# Interface mutations in a helical minibinder against a Spirosoma lipocalin-like domain-containing protein

The target is a lipocalin-like domain-containing protein from *Spirosoma*; the sequence used here may be one domain of it. The binder is a 94-residue minibinder.

Target sequence: MNAQRVISLALVGLTVWLNPGCQKNPVPPGGIGTYLVGQWLLTKKVTPADTTAFGSLGGQVLEVGNDTRRNFLSISQGGSEQLRLFETRRVTNENAYTVDLYYGNGQMLRFFLRQTYQNGAPQGVHNIQVTPFIKGYAAVFDTVRYHYERLR

Starting binder sequence: SSSSSKAAQIQIIQSMINSLQGLFFQLLGRFMEVVSRLRALEEEAEEEEEEEDDEEEEEEMEEAEAEIEALIRMLRMINQIQARLQKILRALQQ

Here is the predicted structure of the unmutated complex.
């Protein structure tokens, strides 16, 4: 270590720690979209007006998976499927840690991922937030945020 | 008996909140269907050389737009009802 390193540290009064591994979200093989595969329990719905909490009994389950060579999303309420969508396109933003799942005709769900850490070590994604975007109607839905926790 | 009654009321309100969320996504599914239909009609109108001569197609588009507006109102109403139920639930749990 030389004088350039000491000078760099002295010049960086606004920088926090020199621990860049803690500042970056992991990207697994296959991309961050692989974290979405599984089942997710709806826990709350956040709007500008209020936050609504949901219990697990008779609750809503969001599932992301693959069905006969197609990526699907399903939403079930109390075990009864209410909605099934087939993905037409996927866009990931690893810097924002978001995944956009498109379902055609300007219809998209944006997933906000959050890495869980224990003792500085990444443990995977166990909580997500979801917001619908429907072209022409974004102002109707872009203020609603659904929170889900991983079931398995 | 009063404690049992409060617990039963809490469970009923939680069930109502959950059921309304199920209805919300059923209506969202219908909304997505109607939006898709409107877009198909708009695409068809753009391919035609007739500019304002097709009254049946314009009426179908207006009907779809009206249904979309009604669905938006219903979705918003569910959110409002859930918010009111959530306030009642918080009061009961204190």
């Amino acid at each position: 270590m030389n004088a350039q390193r000491v000078i760099s540290l002295a010049l960086v009064g606004l920088t926090v720690w020199l621990n860049p591994g803690c500042q970056k979200n992991p990207v697994p093989p296959g991309g961050i979209g692989t974290y979405l595969v599984g089942q997710w329990l709806l826990t709350k719905k956040v709007t500008p007006a209020d936050t609504t909490a949901f219990g697990s009994l008779g609750g809503q389950v969001l599932e992301v998976g693959n069905d006969t060579r197609r990526n699907f999303l399903s939403i079930s309420q109390g075990g009864s499927e209410q909605l099934r969508l087939f993905e037409t396109r996927r866009v990931t933003n690893e810097n924002a840690y978001t995944v956009d799942l498109y379902y055609g005709n300007g219809q998209m769900l944006r997933f906000f991922l959050r890495q869980t850490y224990q003792n500085g070590a990444p443990q995977g994604v166990h909580n997500i937030q979801v917001t619908p975007f429907i072209k022409g109607y974004a102002a109707v839905f872009d203020t609603v945020r659904y929170h889900y926790e991983r079931l398995r | 008996s009063s404690s049992s009654s409060k617990a039963a009321q809490i469970q009923i309100i939680q069930s109502m909140i959950n059921s309304l969320q199920g209805l919300f996504f059923q209506l969202l599914g219908r909304f997505m269907e109607v939006v898709s239909r409107l877009r198909a009609l708009e695409e068809e109108a753009e391919e035609e050389e007739e500019e304002e001569d097709d009254e049946e197609e314009e009426e179908e588009m207006e009907e779809a737009e009206a249904e979309i507006e009604a669905l938006i109102r219903m979705l918003r109403m569910i959110n409002q009802i859930q918010a009111r139920l959530q306030k009642i639930l918080r009061a009961l749990q204190q």

Structures and outcomes alike are computed, not measured: each effect is read from a predicted complex and judged at the binding interface. Whether any of these designs really binds is unknown.

## The site

Two binder helices cover a surface built from target strands, loops and a short helical stretch. In helix 1, binder F31 packs on target I134, Y137 and F141, and L28 also reaches F141. Binder I17 and Q21 lie against target F54, while F25 packs on target Q60, I75 and Y146. Binder N18 hydrogen-bonds to the backbone of target L57, and R39 to the backbones of target N105 and K135.

In helix 2, binder I68, I72 and L75 add nonpolar contacts with target Y137, V140 and F141. Binder N79 and Q82 hydrogen-bond to target K45, and R90 forms a salt bridge with target D50.

Each step below is compared with the best design so far.

## Step 1: N18M, Q82L and A83G

If N18M, Q82L and A83G are tested together, the design should come out far behind the best design so far, so all three are dropped. Before the change, binder N18 hydrogen-bonds to the backbone of target L57, Q82 hydrogen-bonds to target K45, and A83 packs on target D50. The model finds no reliable placement for the mutated binder, so its new contacts cannot be read. A plausible reason is that methionine and leucine cannot replace the side-chain hydrogen bonds of asparagine and glutamine. The three effects cannot be separated.

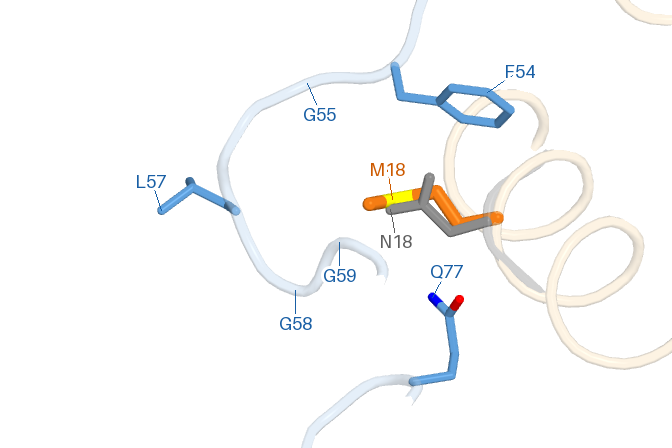
N18M in close-up, with the old side chain gray, the new one orange and target residues F54, L57 and Q77 among those in blue. Dashes in these pictures mark polar contacts in a single prediction; only those that persist from model to model count as bonds in the text.

## Step 2: Q9A and Q26R

Introducing Q9A and Q26R into the binder is predicted to raise its affinity for the target, and both are carried forward. Binder residue 9 has no steady target contact before or after. Residue 26, in helix 1, hydrogen-bonds to target Q82 as glutamine and still does so as arginine. The contacts therefore do not explain the gain, and neither mutation can be credited alone.

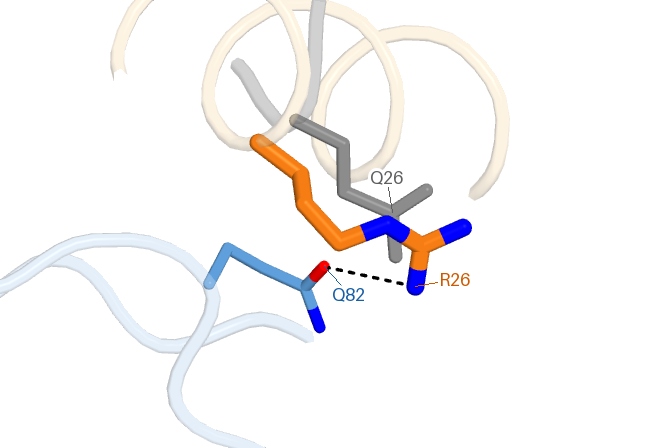
Q26R beside target residue Q82.

## Step 3: F31Y and S36D

When F31Y and S36D are introduced into the best design so far, predicted binding to the target declines, and both are dropped. Binder F31 packs on target I134, Y137 and F141; Y31 keeps only I134 and gains a hydrogen bond to the backbone of target K135. Binder S36 hydrogen-bonds to target N105 and Q107, whereas D36 keeps only the bond to N105. Binder R39 and I72 also lose packing, on target K135 and V140 respectively. Perhaps the polar hydroxyl of tyrosine suits this largely nonpolar pocket less well, though S36D may share the blame.

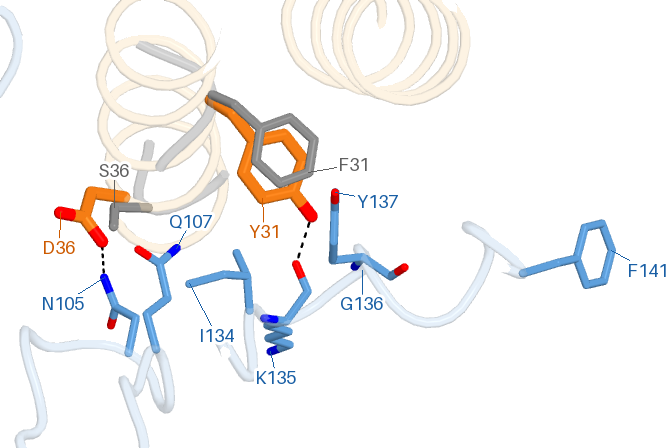
F31Y and S36D near target residues N105, Q107, I134, Y137 and F141.

## Step 4: S19D, R39M and Q82R

There is reason to expect that S19D, R39M and Q82R together make binding to the target much weaker; none is kept. Binder S19 has no steady target contact to lose. Binder R39 hydrogen-bonds to the backbones of target N105 and K135 and packs on both, and binder Q82 hydrogen-bonds to target K45. No trustworthy pose emerges for the variant. One likely problem is charge: R82 would set a positive side chain near the positive K45. Methionine at 39 also gives up arginine's hydrogen bonds, but the set does not show which change matters most.

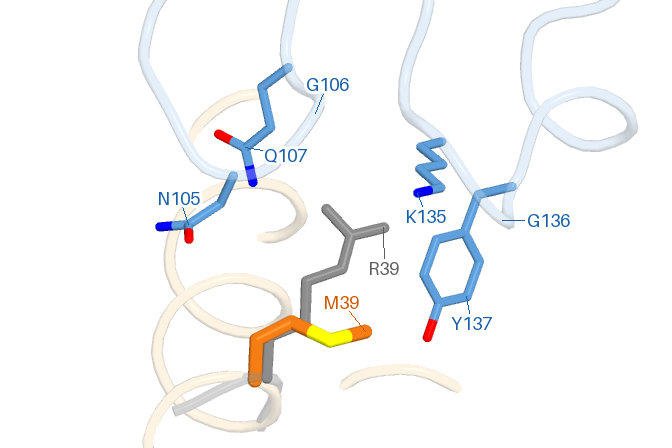
R39M laid onto the earlier pose, near target residues N105, Q107, K135 and Y137.

## Step 5: N18K, G29D and S36G

N18K, G29D and S36G on the target: probable impairment, and a large one, so the best design so far stands. Binder N18 bonds to the backbone of target L57, G29 makes only slight contact with target L83, and S36 hydrogen-bonds to target N105 and Q107. The mutated complex is not predicted with confidence. Part of the cost may come from G29D, which would bring a charge close to a nonpolar leucine, and glycine at 36 has no side chain to bond with. These remain inferences about a combined change.

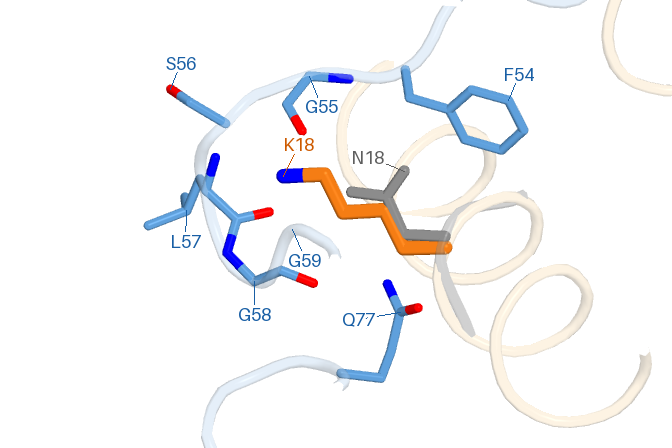
N18K laid onto the earlier pose, near target residues F54, G55, L57, G58 and Q77.

## Step 6: R39E, N79Q and A83V

Under R39E, N79Q and A83V, the predicted affinity of this binder does not move appreciably, and the mutations are not carried forward. Binder R39 loses its bonds to the target backbone, and E39 only grazes target N105 and Q107. Binder Q79 keeps a faint contact with target K45 in place of N79's hydrogen bond. V83 still packs on target D50. Elsewhere, binder M32 gains packing on target I134, while S36 loses its bond to N105. The visible losses do not explain a level result; perhaps these polar contacts contribute modestly, or small gains offset them.

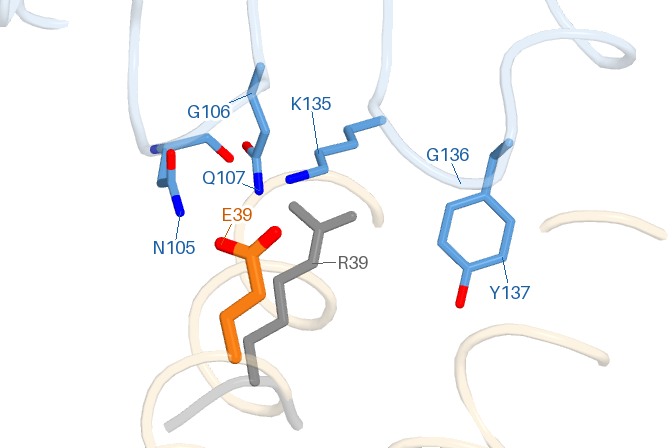
R39E near target residues N105, Q107, K135 and Y137.

## Step 7: L28A and I72M

If L28A and I72M are tested together, the design should come out behind the best design so far, and both are dropped. Binder L28 packs on target F141, while A28 has no steady target contact. M72 keeps the packing of I72 on target Y137 and V140. Other helix 1 contacts also go: the backbone hydrogen bond from binder G22 to target Q77, the bond from R26 to target Q82, and the packing of M32 on target L85. The likelier cause is alanine's smaller nonpolar surface, since residue 72 keeps its contacts, but the pair was not split.

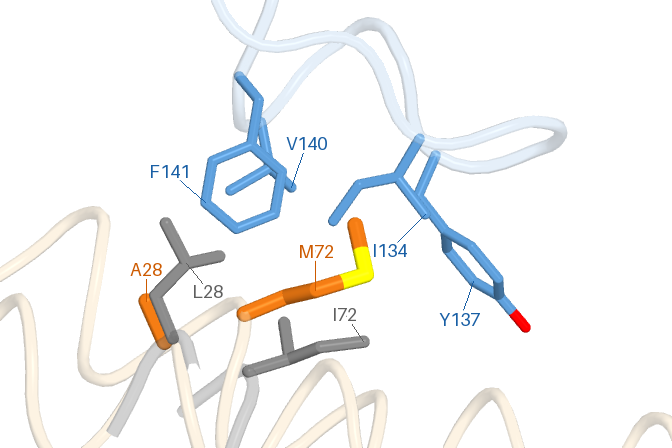
L28A and I72M near target residues I134, Y137, V140 and F141.

## Step 8: F24Y, F25A and L75M

Introducing F24Y, F25A and L75M into the binder is predicted to raise its affinity for the target, and all three are carried forward. Binder F24 only brushes target F141 and Y146; Y24 hydrogen-bonds to Y146. Binder F25 packs on target Q60, I75 and Y146, whereas A25 packs on target Q82. M75 keeps L75's packing on target F141, and binder N18 gains packing on target G58. Tyrosine's hydroxyl offers a hydrogen bond that phenylalanine cannot, which may help, but the gain belongs to the set.

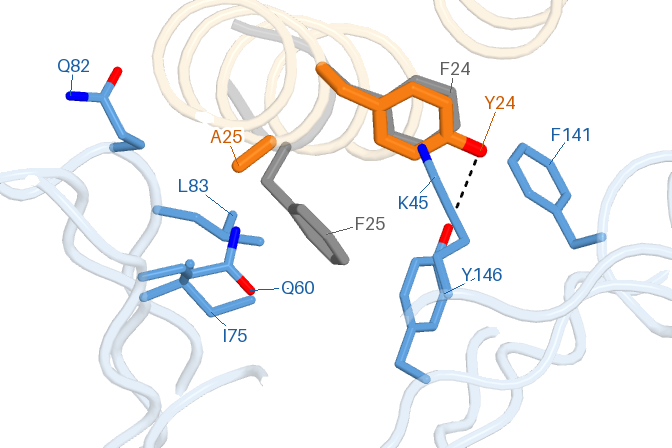
F24Y and F25A near target residues Q60, I75, Q82, F141 and Y146.

## Step 9: Q21F, G29I and K87N

When Q21F, G29I and K87N are introduced into the best design so far, predicted binding to the target declines sharply, and none is kept. Binder Q21 packs on target L42 and F54 and hydrogen-bonds to K45; F21 packs on L42, K44, K45 and F54 without that bond. I29 gains packing on target I75 and Q82, while N87 loses a slight contact with target D50. Binder N18 loses its bonds to the backbones of target G55 and L57 and its packing on G58. Added bulk may disturb the neighboring polar contacts, so more packing need not mean a better fit.

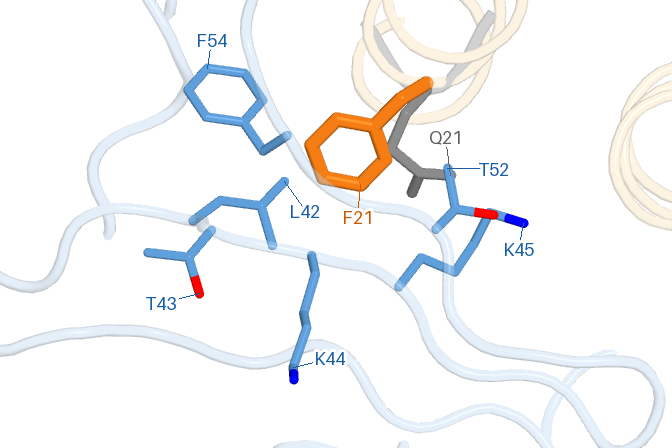
Q21F near target residues L42, K44, K45 and F54.

## Step 10: Y24K, A25E and F31Y

There is reason to expect that Y24K, A25E and F31Y together make binding to the target much weaker, and all are dropped. In the best design so far, binder Y24 hydrogen-bonds to target Y146, A25 packs on target Q82, and F31 packs on target I134, Y137 and F141. The variant yields no dependable pose. Two new charges in helix 1 may be costly to place against this surface. F31Y also belonged to the weaker pair in step 3, but its own share stays unresolved.

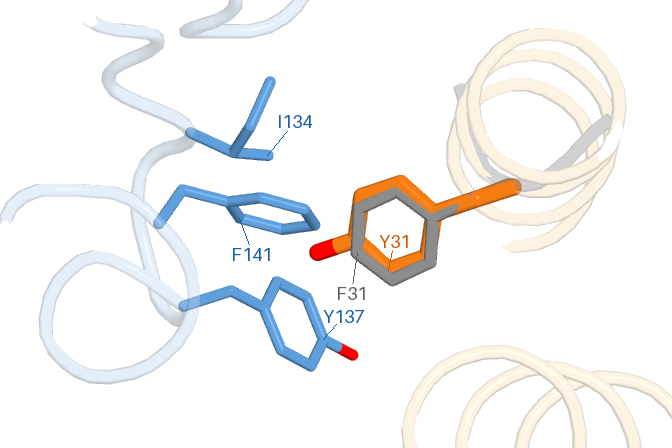
F31Y laid onto the earlier pose, near target residues I134, Y137 and F141.

## Step 11: I17Y, Y24F and R26K

I17Y, Y24F and R26K on the target: probable impairment, again large, and the best design so far is unchanged. Y17 still packs on target F54, as I17 does. F24 packs on target Y146 but lacks the hydroxyl needed for Y24's hydrogen bond. K26 merely skims target Q82, where R26 hydrogen-bonds to it. Binder L89 gains packing on F54, while N18 loses its bond to the backbone of G55 and its packing on G58, and Q21 no longer packs on F54. The lost polar contacts may explain part of the decline.

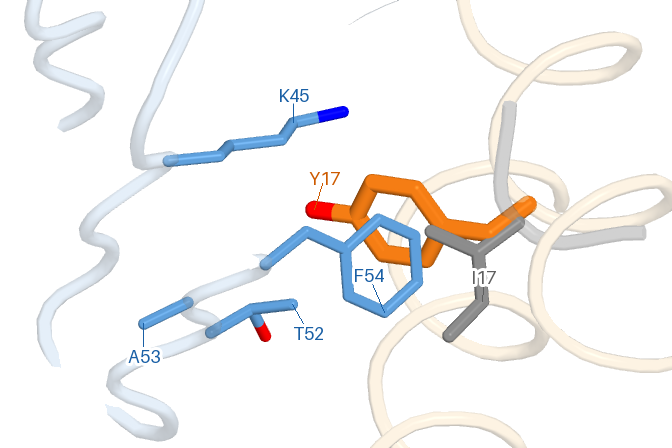
I17Y near target residues K45, T52, A53 and F54.

## Step 12: L28R and L38H

Under L28R and L38H, the predicted affinity of this binder moves steeply downward, and neither mutation is kept. Binder L28 packs on target F141, and L38 makes slight contact with target Y137. The altered complex cannot be placed with confidence. Arginine's charge is probably a poor match for the nonpolar contact at F141, though L38H could also contribute.

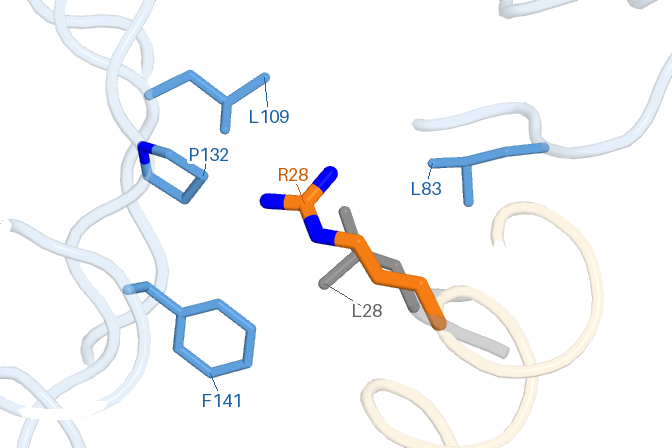
L28R laid onto the earlier pose, near target residues L83, L109, P132 and F141.

## Step 13: F31E and Q86M

If F31E and Q86M are tested together, the design should come out far behind the best design so far, and both are dropped. E31 still packs on target I134 and F141 but loses Y137. M86 keeps the packing of Q86 on target T52 but loses the hydrogen bond to the backbone of A53. Elsewhere, some packing appears, yet binder N18 loses its contacts with target G55 and G58, and G22 loses its backbone bond to Q77. A charged glutamate in place of phenylalanine probably suits this nonpolar pocket poorly.

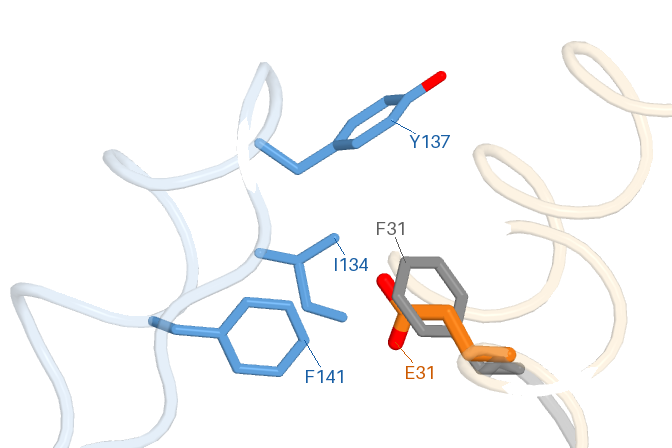
F31E near target residues I134, Y137 and F141.

## Step 14: V35A and A40E

Introducing V35A and A40E into the binder is predicted to keep its affinity for the target about the same, and the best design so far is retained. Binder V35 packs on target Y137; the smaller A35 only touches Y137 and Q107 lightly. E40 adds a faint contact with target N105, where A40 had no steady one, and binder S36 gains packing on N105. Binder F31, I68 and I72 also cover Y137, which may be why trimming residue 35 costs little.

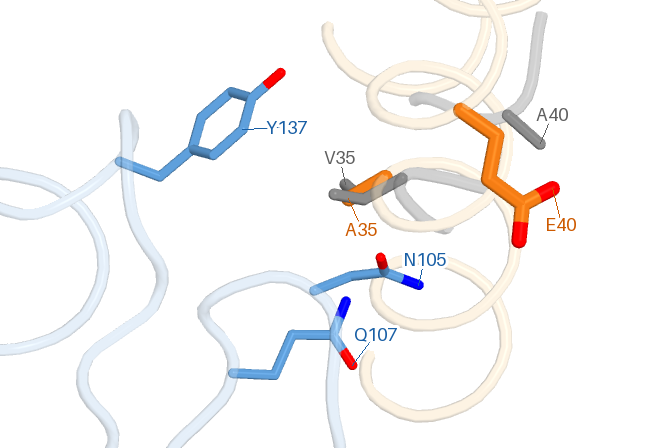
V35A and A40E near target residues N105, Q107 and Y137.

## Step 15: Q21W and R26Q

When Q21W and R26Q are introduced into the best design so far, predicted binding to the target declines greatly, and neither is kept. W21 packs on target L42, F54, Q60 and Y146 and hydrogen-bonds to Q60, but Q21's bond to K45 is gone. Q26 keeps the hydrogen bond to target Q82 and packs on it as well. Binder N18 loses its packing on G58, G22 its backbone bond to Q77, and A25 its packing on Q82. As with Q21F, the larger aromatic side chain may gain contact at its neighbors' expense.

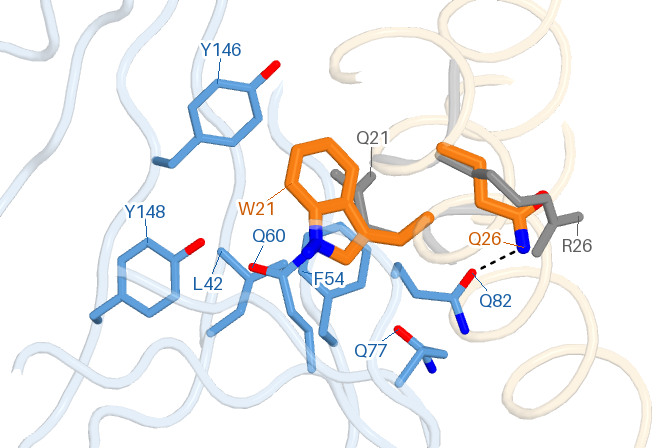
Q21W and R26Q near target residues L42, F54, Q60, Q82 and Y146.

## The final design

The overall best is the design from step 8, which carries Q9A, F24Y, F25A, Q26R and L75M. It is predicted to be far better than the starting binder.

Final binder sequence: SSSSSKAAAIQIIQSMINSLQGLYARLLGRFMEVVSRLRALEEEAEEEEEEEDDEEEEEEMEEAEAEIEALIRMMRMINQIQARLQKILRALQQ

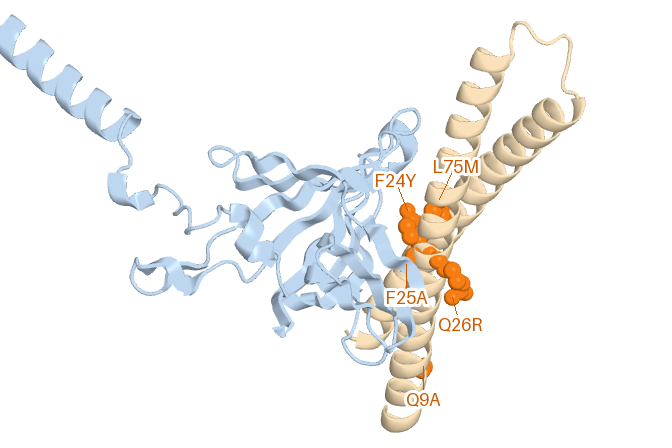
The whole final complex, with the target pale blue, the binder pale orange and the side chains that differ from the start shown as orange spheres.

## What this target wants from a binder

The predictions favor a nonpolar core against target I134, Y137, V140 and F141. Phenylalanine at binder position 31 and leucine at 28 look best kept: the tyrosine and glutamate tried at 31, and the alanine and arginine tried at 28, all came in weaker sets. Position 72 keeps its contacts as isoleucine or methionine, and position 75 as leucine or methionine. Position 35 appears more tolerant.

Around target F54 to G58, K45 and Q77, the predictions favor modest polar side chains. Asparagine at binder 18 and glutamine at 21 combine hydrogen bonds with packing, and aromatic replacements at 21 accompany large losses despite added contact. Glutamine at binder 82 is also worth keeping, since leucine and arginine there came in much weaker sets.

Along the rest of helix 1, tyrosine at 24 can bond to target Y146, and alanine at 25 is compatible with the best design. Arginine at 26 is favored, although its benefit is not isolated. Glycine at 29 is the safer choice, as aspartate and isoleucine both came in much weaker sets. Near target N105, serine at 36 is favored over aspartate or glycine, while the role of arginine at 39 is uncertain: glutamate came in a set that held level, methionine in one that fell sharply.

The main things to avoid are charges facing the nonpolar patch and extra bulk that may disturb neighboring hydrogen bonds. Because the mutations were tested in groups, these remain predicted preferences, not proven rules for single residues.